The target is an MPN domain-containing protein from Parcubacteria group bacterium 21-54-25, possibly a single domain of it: MSEKREVFRRVETDGPCTAIRELTPDEVIGEAKRIIKARFRRGRRIAQPRDAEDYLILTLGDREQEVFSCLYLDQRHRVISCDLMAFGTLAEARVYPREIVKRAILYNASSIIFAHNHPSGVAEPSKDDEALTRRLSDALRLIDVRVLDHFVVGGGETVTFAERGLL

The starting design is an 84-residue minibinder: HRRRRRRRRRRRLRRRARRLRRYRPQLRRLRYLLVTLLRRGPPHAMSPKQRRILRRLLKFVPREMPRVAREIRVLRRLLRRAAR

Structure prediction before any mutation:
Amino acid sequence: MSEKREVFRRVETDGPCTAIRELTPDEVIGEAKRIIKARFRRGRRIAQPRDAEDYLILTLGDREQEVFSCLYLDQRHRVISCDLMAFGTLAEARVYPREIVKRAILYNASSIIFAHNHPSGVAEPSKDDEALTRRLSDALRLIDVRVLDHFVVGGGETVTFAERGLL
Amino acid sequence: HRRRRRRRRRRRLRRRARRLRRYRPQLRRLRYLLVTLLRRGPPHAMSPKQRRILRRLLKFVPREMPRVAREIRVLRRLLRRAAR
């Protein structure tokens, strides 16, 4: 029993996985989250907003509450930080522009990607989402931080403002 | 001053290259896990949300592998220039 668990844990090399037992969906998703989050925190380059899609789906896609997040980028479009800024519906103005701007300055960010999820699984932007994005973009423009896109995440799918012509 | 700046740049480039070389086998392992799970996993043990996430991950790895390979080649070129 313990010998098989040791062999199972030993898959850390360049070669194929040698796991003895089959992993569950949650275990595989957890491993993917670990690998992808570590890459993002080590300054992965985002050449276009879609490059962040898989990370955002993993981070936000299975949440039961709405979460608004900001992906801060440097001048070379590398990830500085992905911060969860607010919980609850975006219509309730719990997203504080002052905090988003303060972190953009602290990080010396040159651009930002917004993201939030719809627990319903429907990845359609609302009018409240559009109004919030405009307000935040205006505030960030004053400090020369460009909003590149806003992702709406619904159950493993995404829609972006750029795709819908809302930027 | 100039020699110190060149050494710091080379160290940064080497660290980044090492991290990317470690990332590639992790991606290969992830692809293996995804293929194995999706071929043999019982359907009732996987929610529709989980299945969509796993399928998206299966598409992610083939997209990410050539990007990582390209970045490693760029870093190797920069390291060769820094050694001159």
């Amino acid at each position: 029993m313990s010998e098989k668990r040791e062999v199972f844990r030993r898959v850390e090399t360049d070669g194929p996985c040698t796991a003895i037992r089959e992993l569950t969906p949650d275990e595989v998703i957890g491993e993917a989250k670990r690998i992808i989050k570590a890459r993002f925190r080590r300054g992965r380059r985002i050449a276009q907003p879609r490059d962040a899609e898989d990370y955002l789906i993993l981070t936000l896609g299975d949440r039961e509450q709405e979460v608004f997040s900001c992906l801060y980028l440097d001048q070379r479009h590398r990830v500085i930080s992905c911060d969860l800024m607010a919980f609850g519906t975006l219509a309730e103005a719990r997203v504080y522009p002052r905090e988003i701007v303060k972190r953009a300055i602290l990080y010396n960010a040159s651009s930002i990607i917004f993201a939030h999820n719809h627990p319903s699984g429907v990845a359609e932007p609302s009018k409240d989402d559009e109004a919030l994005t405009r307000r935040l973009s205006d505030a960030l423009r004053l400090i020369d931080v460009r909003v590149l896109d806003h992702f709406v995440v619904g159950g493993g799918e995404t829609v972006t403002f750029a795709e819908r012509g809302l930027l | 001053h100039r020699r110190r700046r060149r050494r710091r740049r080379r160290r940064r480039l080497r660290r980044r290259a090492r991290r990317l070389r470690r990332y590639r086998p992790q991606l290969r392992r992830l692809r293996y896990l995804l293929v194995t799970l999706l071929r043999r996993g019982p359907p009732h043990a996987m929610s529709p949300k989980q299945r969509r996430i796993l399928r998206r991950l299966l598409k992610f790895v083939p997209r990410e592998m050539p990007r990582v390979a390209r970045e490693i080649r760029v870093l190797r070129r920069l390291l060769r220039r820094a050694a001159r």

The site centres on a target helix running from Pro25 to Phe40, whose hydrophobic side chains are bordered by charged ones such as Glu31, Arg39 and, on a neighbouring helix, Asp54. The binder meets it with two arginine-rich helices. All structures and effects on binding described here are computed, not measured in a laboratory. Each variant changes the running best binder, which at first is the starting design.

Phe60, on the binder's second helix, rests against target Ile36 and Asp54. What happens on changing Phe60 to Leu?

Result: The change is predicted to be neutral and is not kept. Leucine reaches the same target residues, so an aromatic ring seems unnecessary for this contact.

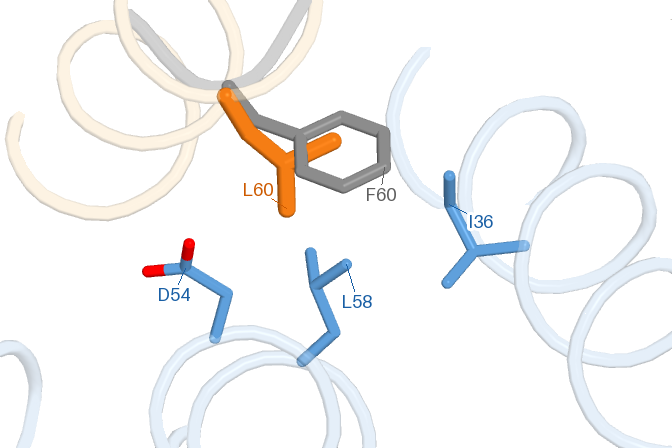
Phe60 to Leu beside target Ile36, Asp54 and Leu58, with the old side chain gray, the new one orange and target residues blue. Throughout, dashed lines are the polar contacts of just the one model drawn; a bond that most other predictions lack is treated as absent in the text.

What about Phe60 to Met, at that same patch, together with Glu64 to Arg, which reverses a charge paired with target Arg44?

Result: Computed binding goes down sharply, and the variant is dropped. The binder cannot be placed with confidence, so there are no new contacts to read. Repulsion between arginines is a plausible cause, though the methionine may contribute.

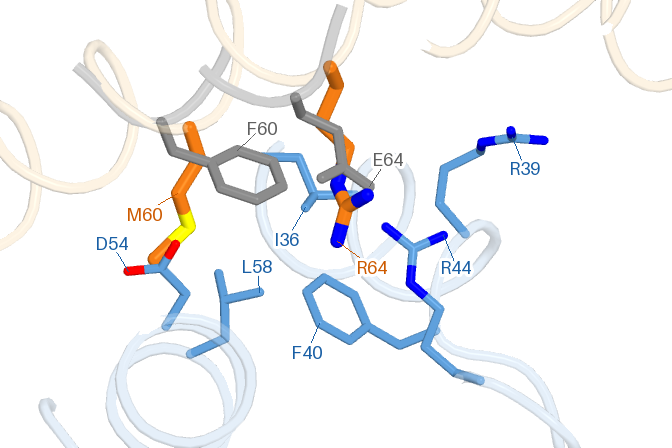
Phe60 to Met and Glu64 to Arg, near target Ile36, Arg39, Arg44 and Asp54.

Binder Gln50 lies against target Pro25 and Ile29 and hydrogen-bonds to Asp26. How does Gln50 to Tyr fare alongside Glu64 to Asp, which shortens the partner of target Arg44?

Result: The modelled interface deteriorates severely, leaving no reliable binding arrangement, and neither change is kept. A bulky ring might crowd the start of the target helix, but this variant alone cannot separate the changes.

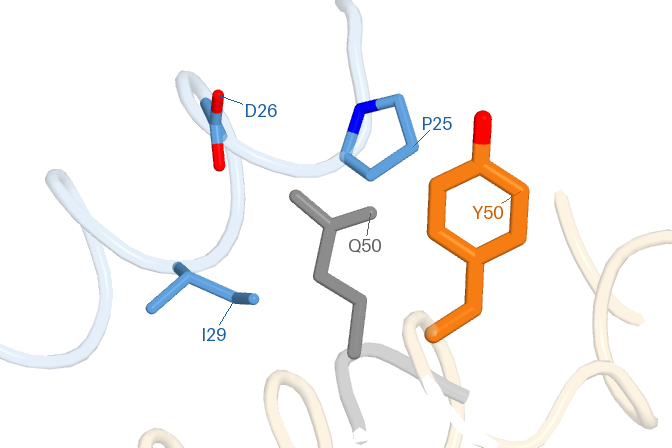
Gln50 to Tyr, laid onto the earlier design's pose, with target Pro25, Asp26 and Ile29.

Suppose Glu64 to Asp comes instead with Leu33 to Asn, replacing a first-helix side chain that touches target Leu23 and Val28. What follows?

Result: Computed binding holds steady, and the starting design stays. Asn33 still touches target Leu23 and hydrogen-bonds to Glu31, while the binder's Asp64 pairs with target Arg39. The shorter acid can evidently be tolerated, which points to Tyr50 as the likelier problem in the previous variant.

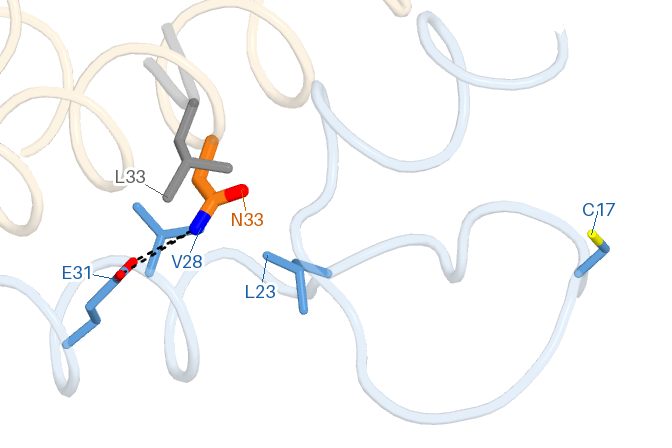
Leu33 to Asn among target Cys17, Leu23, Val28 and Glu31.

Binder Tyr23 leans on target Ile35 and Arg39, while binder Tyr32 only grazes target Cys17. What comes of removing their hydroxyls, with Tyr23 to Phe and Tyr32 to Phe?

Result: The pair is predicted to be neutral and is set aside. Phe23 retains the packing, Phe32 settles against target Cys17, and binder Glu64 gains a salt bridge to target Arg39. Neither hydroxyl appears essential.

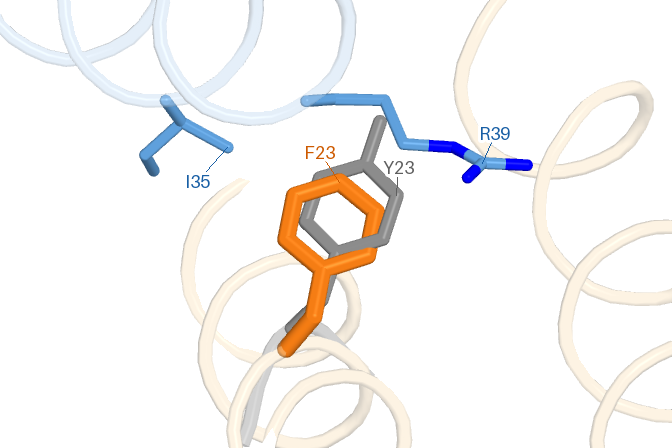
Tyr23 to Phe beside target Ile35 and Arg39.

Binder Arg12 sits near target Arg76. Binder Arg29 touches target Val11 and pairs with Glu12 and Glu31, close to Arg34. What do the charge reversals Arg12 to Glu and Arg29 to Glu do?

Result: The modelled interface is about as good as before, and the running best stands. Neither glutamate holds a steady contact. Relief from repulsion may offset the lost salt bridges, or these positions may simply contribute little.

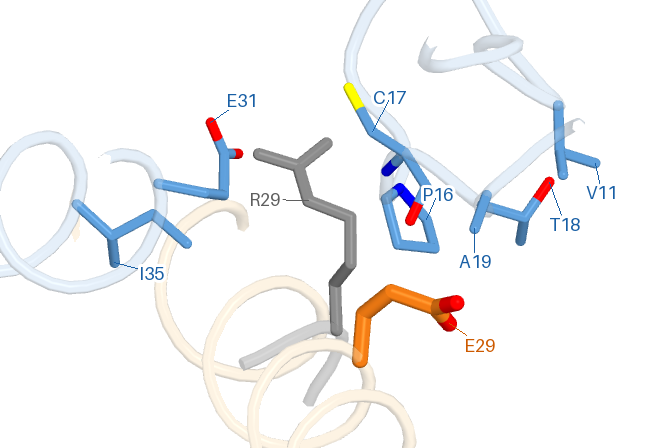
Arg29 to Glu, with target residues including Val11, Cys17 and Glu31.

Binder Arg28 has no lasting contact with the target. Does Arg28 to Asn make a difference?

Result: Computed binding is essentially unchanged, so the arginine stays. Asparagine finds no partner either, as expected for a position outside the interface.

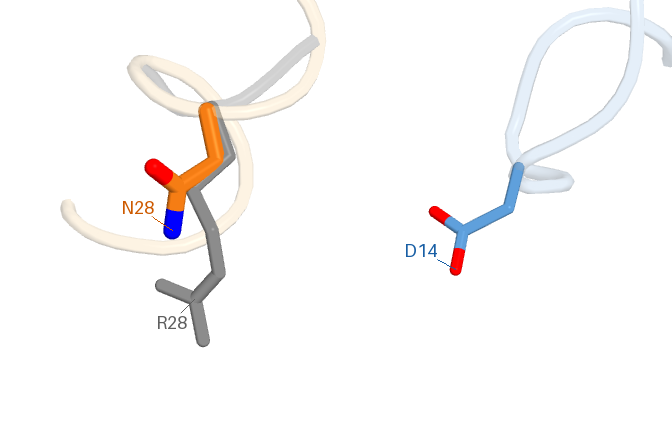
Arg28 to Asn, shown with target Asp14.

Binder Lys49 also lacks a steady partner. What happens when Lys49 to Arg accompanies Glu64 to Ser, at the salt bridge with target Arg44?

Result: This variant is predicted to be strongly deleterious, has no dependable placement on the target, and is discarded. Since the change at 49 preserves charge, suspicion falls on serine. An acid at 64 seems to matter, as the variants carrying arginine or serine both fare badly while aspartate can be tolerated, though none is tested alone.

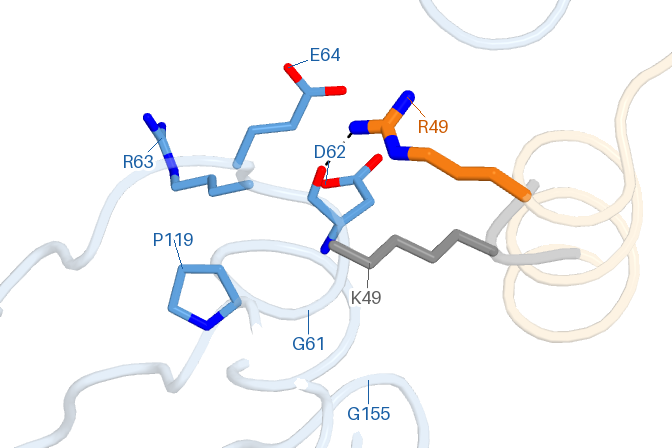
Lys49 to Arg, with target residues including Asp62, Arg63 and Gly155.

Neither Arg28 nor Thr36 of the binder steadily touches the target. What do aromatic rings do there, through Arg28 to Tyr and Thr36 to Tyr?

Result: There is no real shift in computed binding, and neither is adopted. The tyrosines do not engage the target, and binder Leu34 loses its contact with target Val28 at no apparent cost.

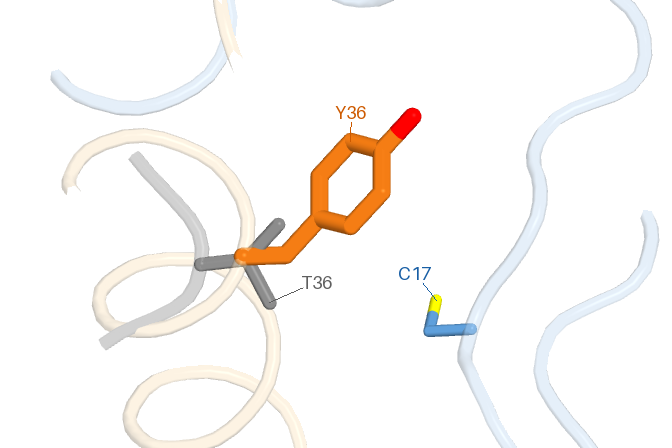
Thr36 to Tyr, shown with target Cys17.

How about Arg28 to Lys, at that unengaged position, with Arg29 to Asn, which removes the charge facing target Glu12 and Glu31?

Result: The combination is predicted to be neutral, leaving the starting design in place. Lys28 stays free, and Asn29 rests against target Cys17. Again the salt bridges at 29 look dispensable, perhaps because water competes well for exposed charges.

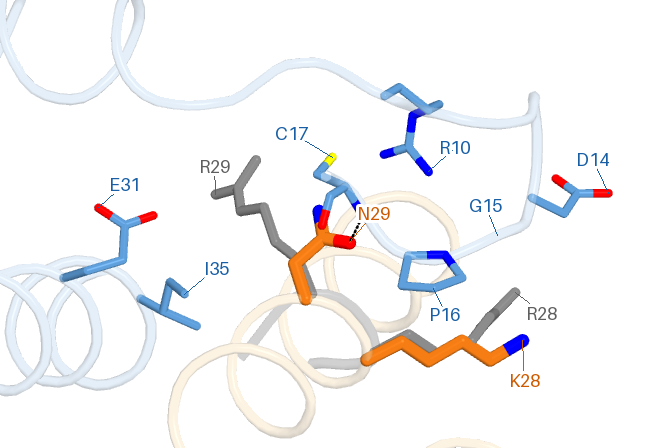
Arg29 to Asn and Arg28 to Lys, with target Asp14, Cys17 and Glu31 among the residues drawn.

On the binder's second helix, Lys59 has no steady contact and Arg63 pairs with target Asp54. What is the effect of Lys59 to Arg with Arg63 to Tyr?

Result: The modelled interface improves, and both changes enter the running best. Tyr63 hydrogen-bonds to target Gln48 and Asp51 and lies against Arg50. Binder Arg59 comes near that same positive side chain, so tyrosine, offering both a flat ring and a hydroxyl, is the more plausible contributor, although its effect is not isolated.

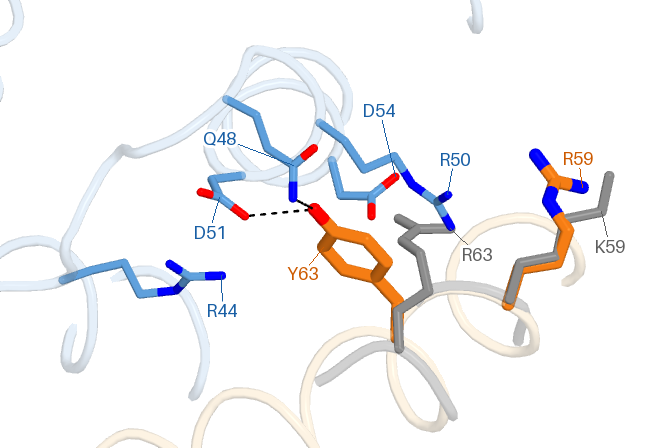
Arg63 to Tyr and Lys59 to Arg, near target Gln48, Arg50, Asp51 and Asp54.

Back at the binder's ring over target Ile35 and Arg39, what does Tyr23 to Gln do?

Result: Computed binding goes down, and tyrosine stays. Gln23 touches target Arg39 and hydrogen-bonds to it and to the backbone of Ala38. Some contacts appear elsewhere, but binder Arg19 leaves target Arg42 and binder Glu71 loses target Arg78. The new hydrogen bonds apparently cannot replace a broad aromatic surface.

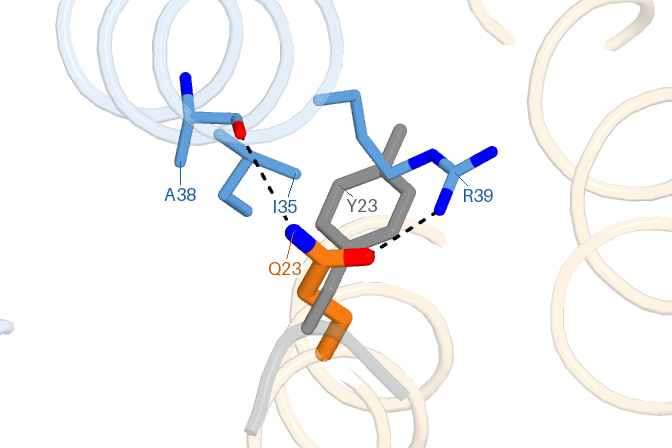
Tyr23 to Gln beside target Ile35, Ala38 and Arg39.

Binder Arg52 skims target Gly155 and Gly156, and binder Glu71 forms salt bridges with target Arg39 and Arg78. Where do Arg52 to His and Glu71 to Asp lead?

Result: Together they are predicted to be deleterious and are dropped. His52 meets target Gly156 and hydrogen-bonds to its backbone, but Asp71 hardly reaches target Arg39 and loses the salt bridges. The acid is probably too short for this gap, though histidine may share the blame.

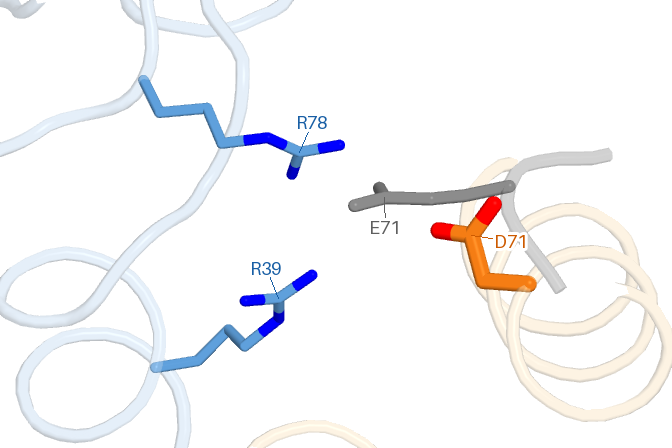
Glu71 to Asp, with target Arg39 and Arg78.

Binder Leu20 just brushes target Arg39, as binder Arg40 does target Glu22. What should we expect from Leu20 to Glu with Arg40 to Tyr?

Result: Computed binding goes down steeply, no trustworthy complex emerges, and the variant is rejected. Such faint original contacts do not explain so large a loss.

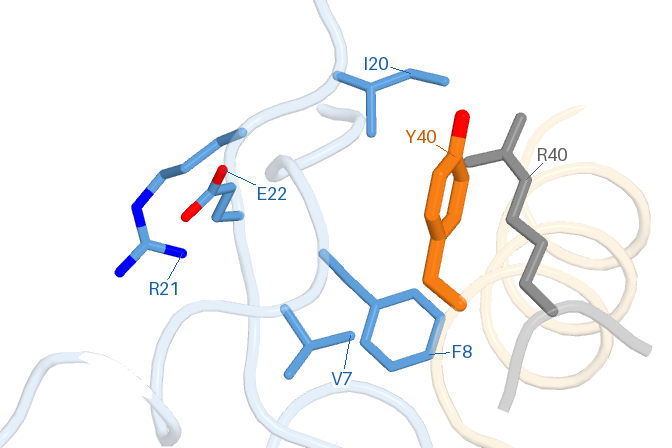
Arg40 to Tyr, with target residues including Phe8, Arg21 and Glu22.

Binder Leu37 covers target Pro25 and Val28. What if Leu37 to Ala is combined with Tyr23 to Leu, beside target Ile35 and Arg39?

Result: The modelled interface deteriorates, so the running best stands. Ala37 falls out of contact, Leu23 keeps target Arg39 but loses Ile35, and binder Glu71 again parts from target Arg78. Binder Leu27 and Leu30 now reach target Ile35, seemingly without making up the loss. Either smaller side chain could be responsible.

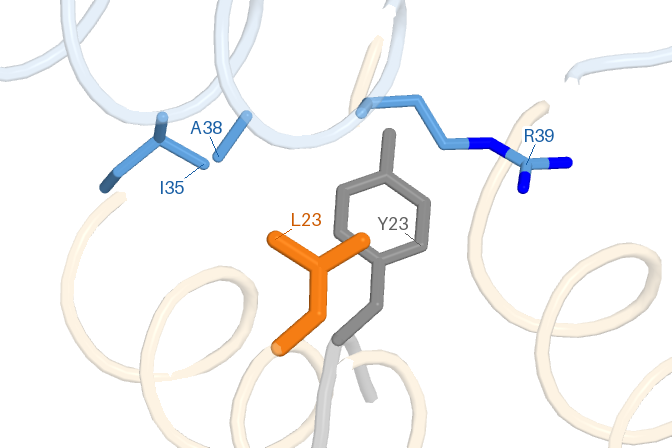
Tyr23 to Leu beside target Ile35, Ala38 and Arg39.

In the running best, Arg56 lies against target Asp54 and Ile57, forms a salt bridge with that aspartate and hydrogen-bonds to the backbone of target Gly156. How does Arg56 to Val turn out?

Result: Computed binding goes up, and valine is carried forward. It nestles against target Asp54 and Leu58, while binder Arg59 takes over the bridge to Asp54 and binder Arg52 pairs with target Asp62. A compact hydrophobic group likely suits this spot and lets its neighbours serve the surrounding acids.

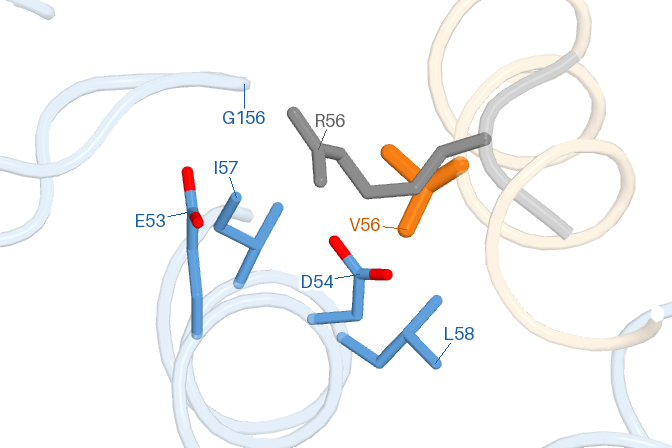
Arg56 to Val among target Asp54, Ile57, Leu58 and Gly156.

Binder Leu57 contacts target Ile29, Ala32 and Leu58, whereas binder Thr36 has no steady partner. What comes of Thr36 to Ala with Leu57 to Ala?

Result: The pair is predicted to be beneficial and joins the running best. Ala36 remains free, and Ala57 only grazes target Ala32 and Ile36. Some packing against target Phe8 and Ile29 disappears, but binder Tyr23 gains contact with target Ala38 and a hydrogen bond to the backbone of Ile35, and binder Gln26 hydrogen-bonds to target Arg34. Less bulk at 57 may let the helices settle differently, and alanine at 36 may favor helix formation, so neither can be credited alone.

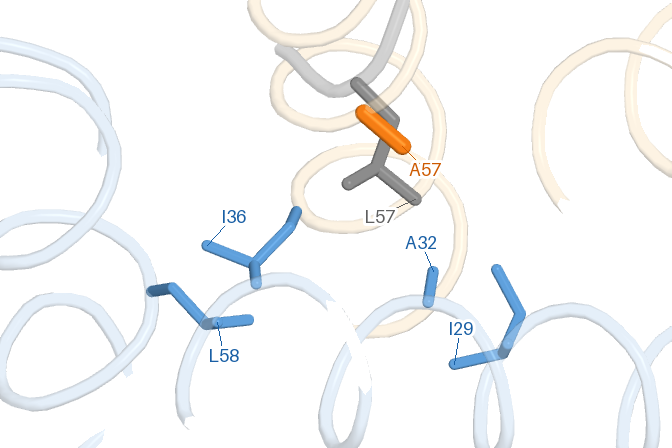
Leu57 to Ala among target Ile29, Ala32, Ile36 and Leu58.

The overall best design carries Thr36 to Ala, Arg56 to Val, Leu57 to Ala, Lys59 to Arg and Arg63 to Tyr. Its modelled interface improves greatly on the start and is predicted with confidence.

Its sequence is: HRRRRRRRRRRRLRRRARRLRRYRPQLRRLRYLLVALLRRGPPHAMSPKQRRILRVALRFVPYEMPRVAREIRVLRRLLRRAAR

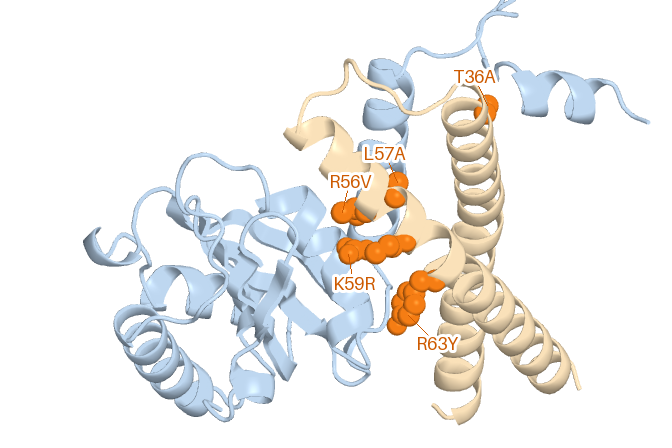
The whole final complex, with the target pale blue, the binder pale orange and side chains that differ from the start as orange spheres.

So what does this target want from a binder? On the first helix, the predictions favor an aromatic ring at 23 over target Ile35 and Arg39, with Leu30, Leu33 and Leu37 following the target's hydrophobic stripe, although 33 tolerates asparagine. On the second, they favor a hydrophobic centre of modest bulk: Ile53, valine at 56, alanine at 57 (seen only with alanine at 36), and phenylalanine or leucine at 60 against target Ile36.

Around that centre, the predictions favor tyrosine at 63 toward target Gln48, Arg50 and Asp51, and arginines at 52 and 59 toward target Asp62 and Asp54. An acid at 64 and a full-length glutamate at 71 answer the target's Arg39, Arg44 and Arg78. They argue against losing the ring at 23 and, on the less certain evidence of paired changes, against removing the charge at 64, shortening 37 or 71, placing tyrosine at 50, or combining glutamate at 20 with tyrosine at 40.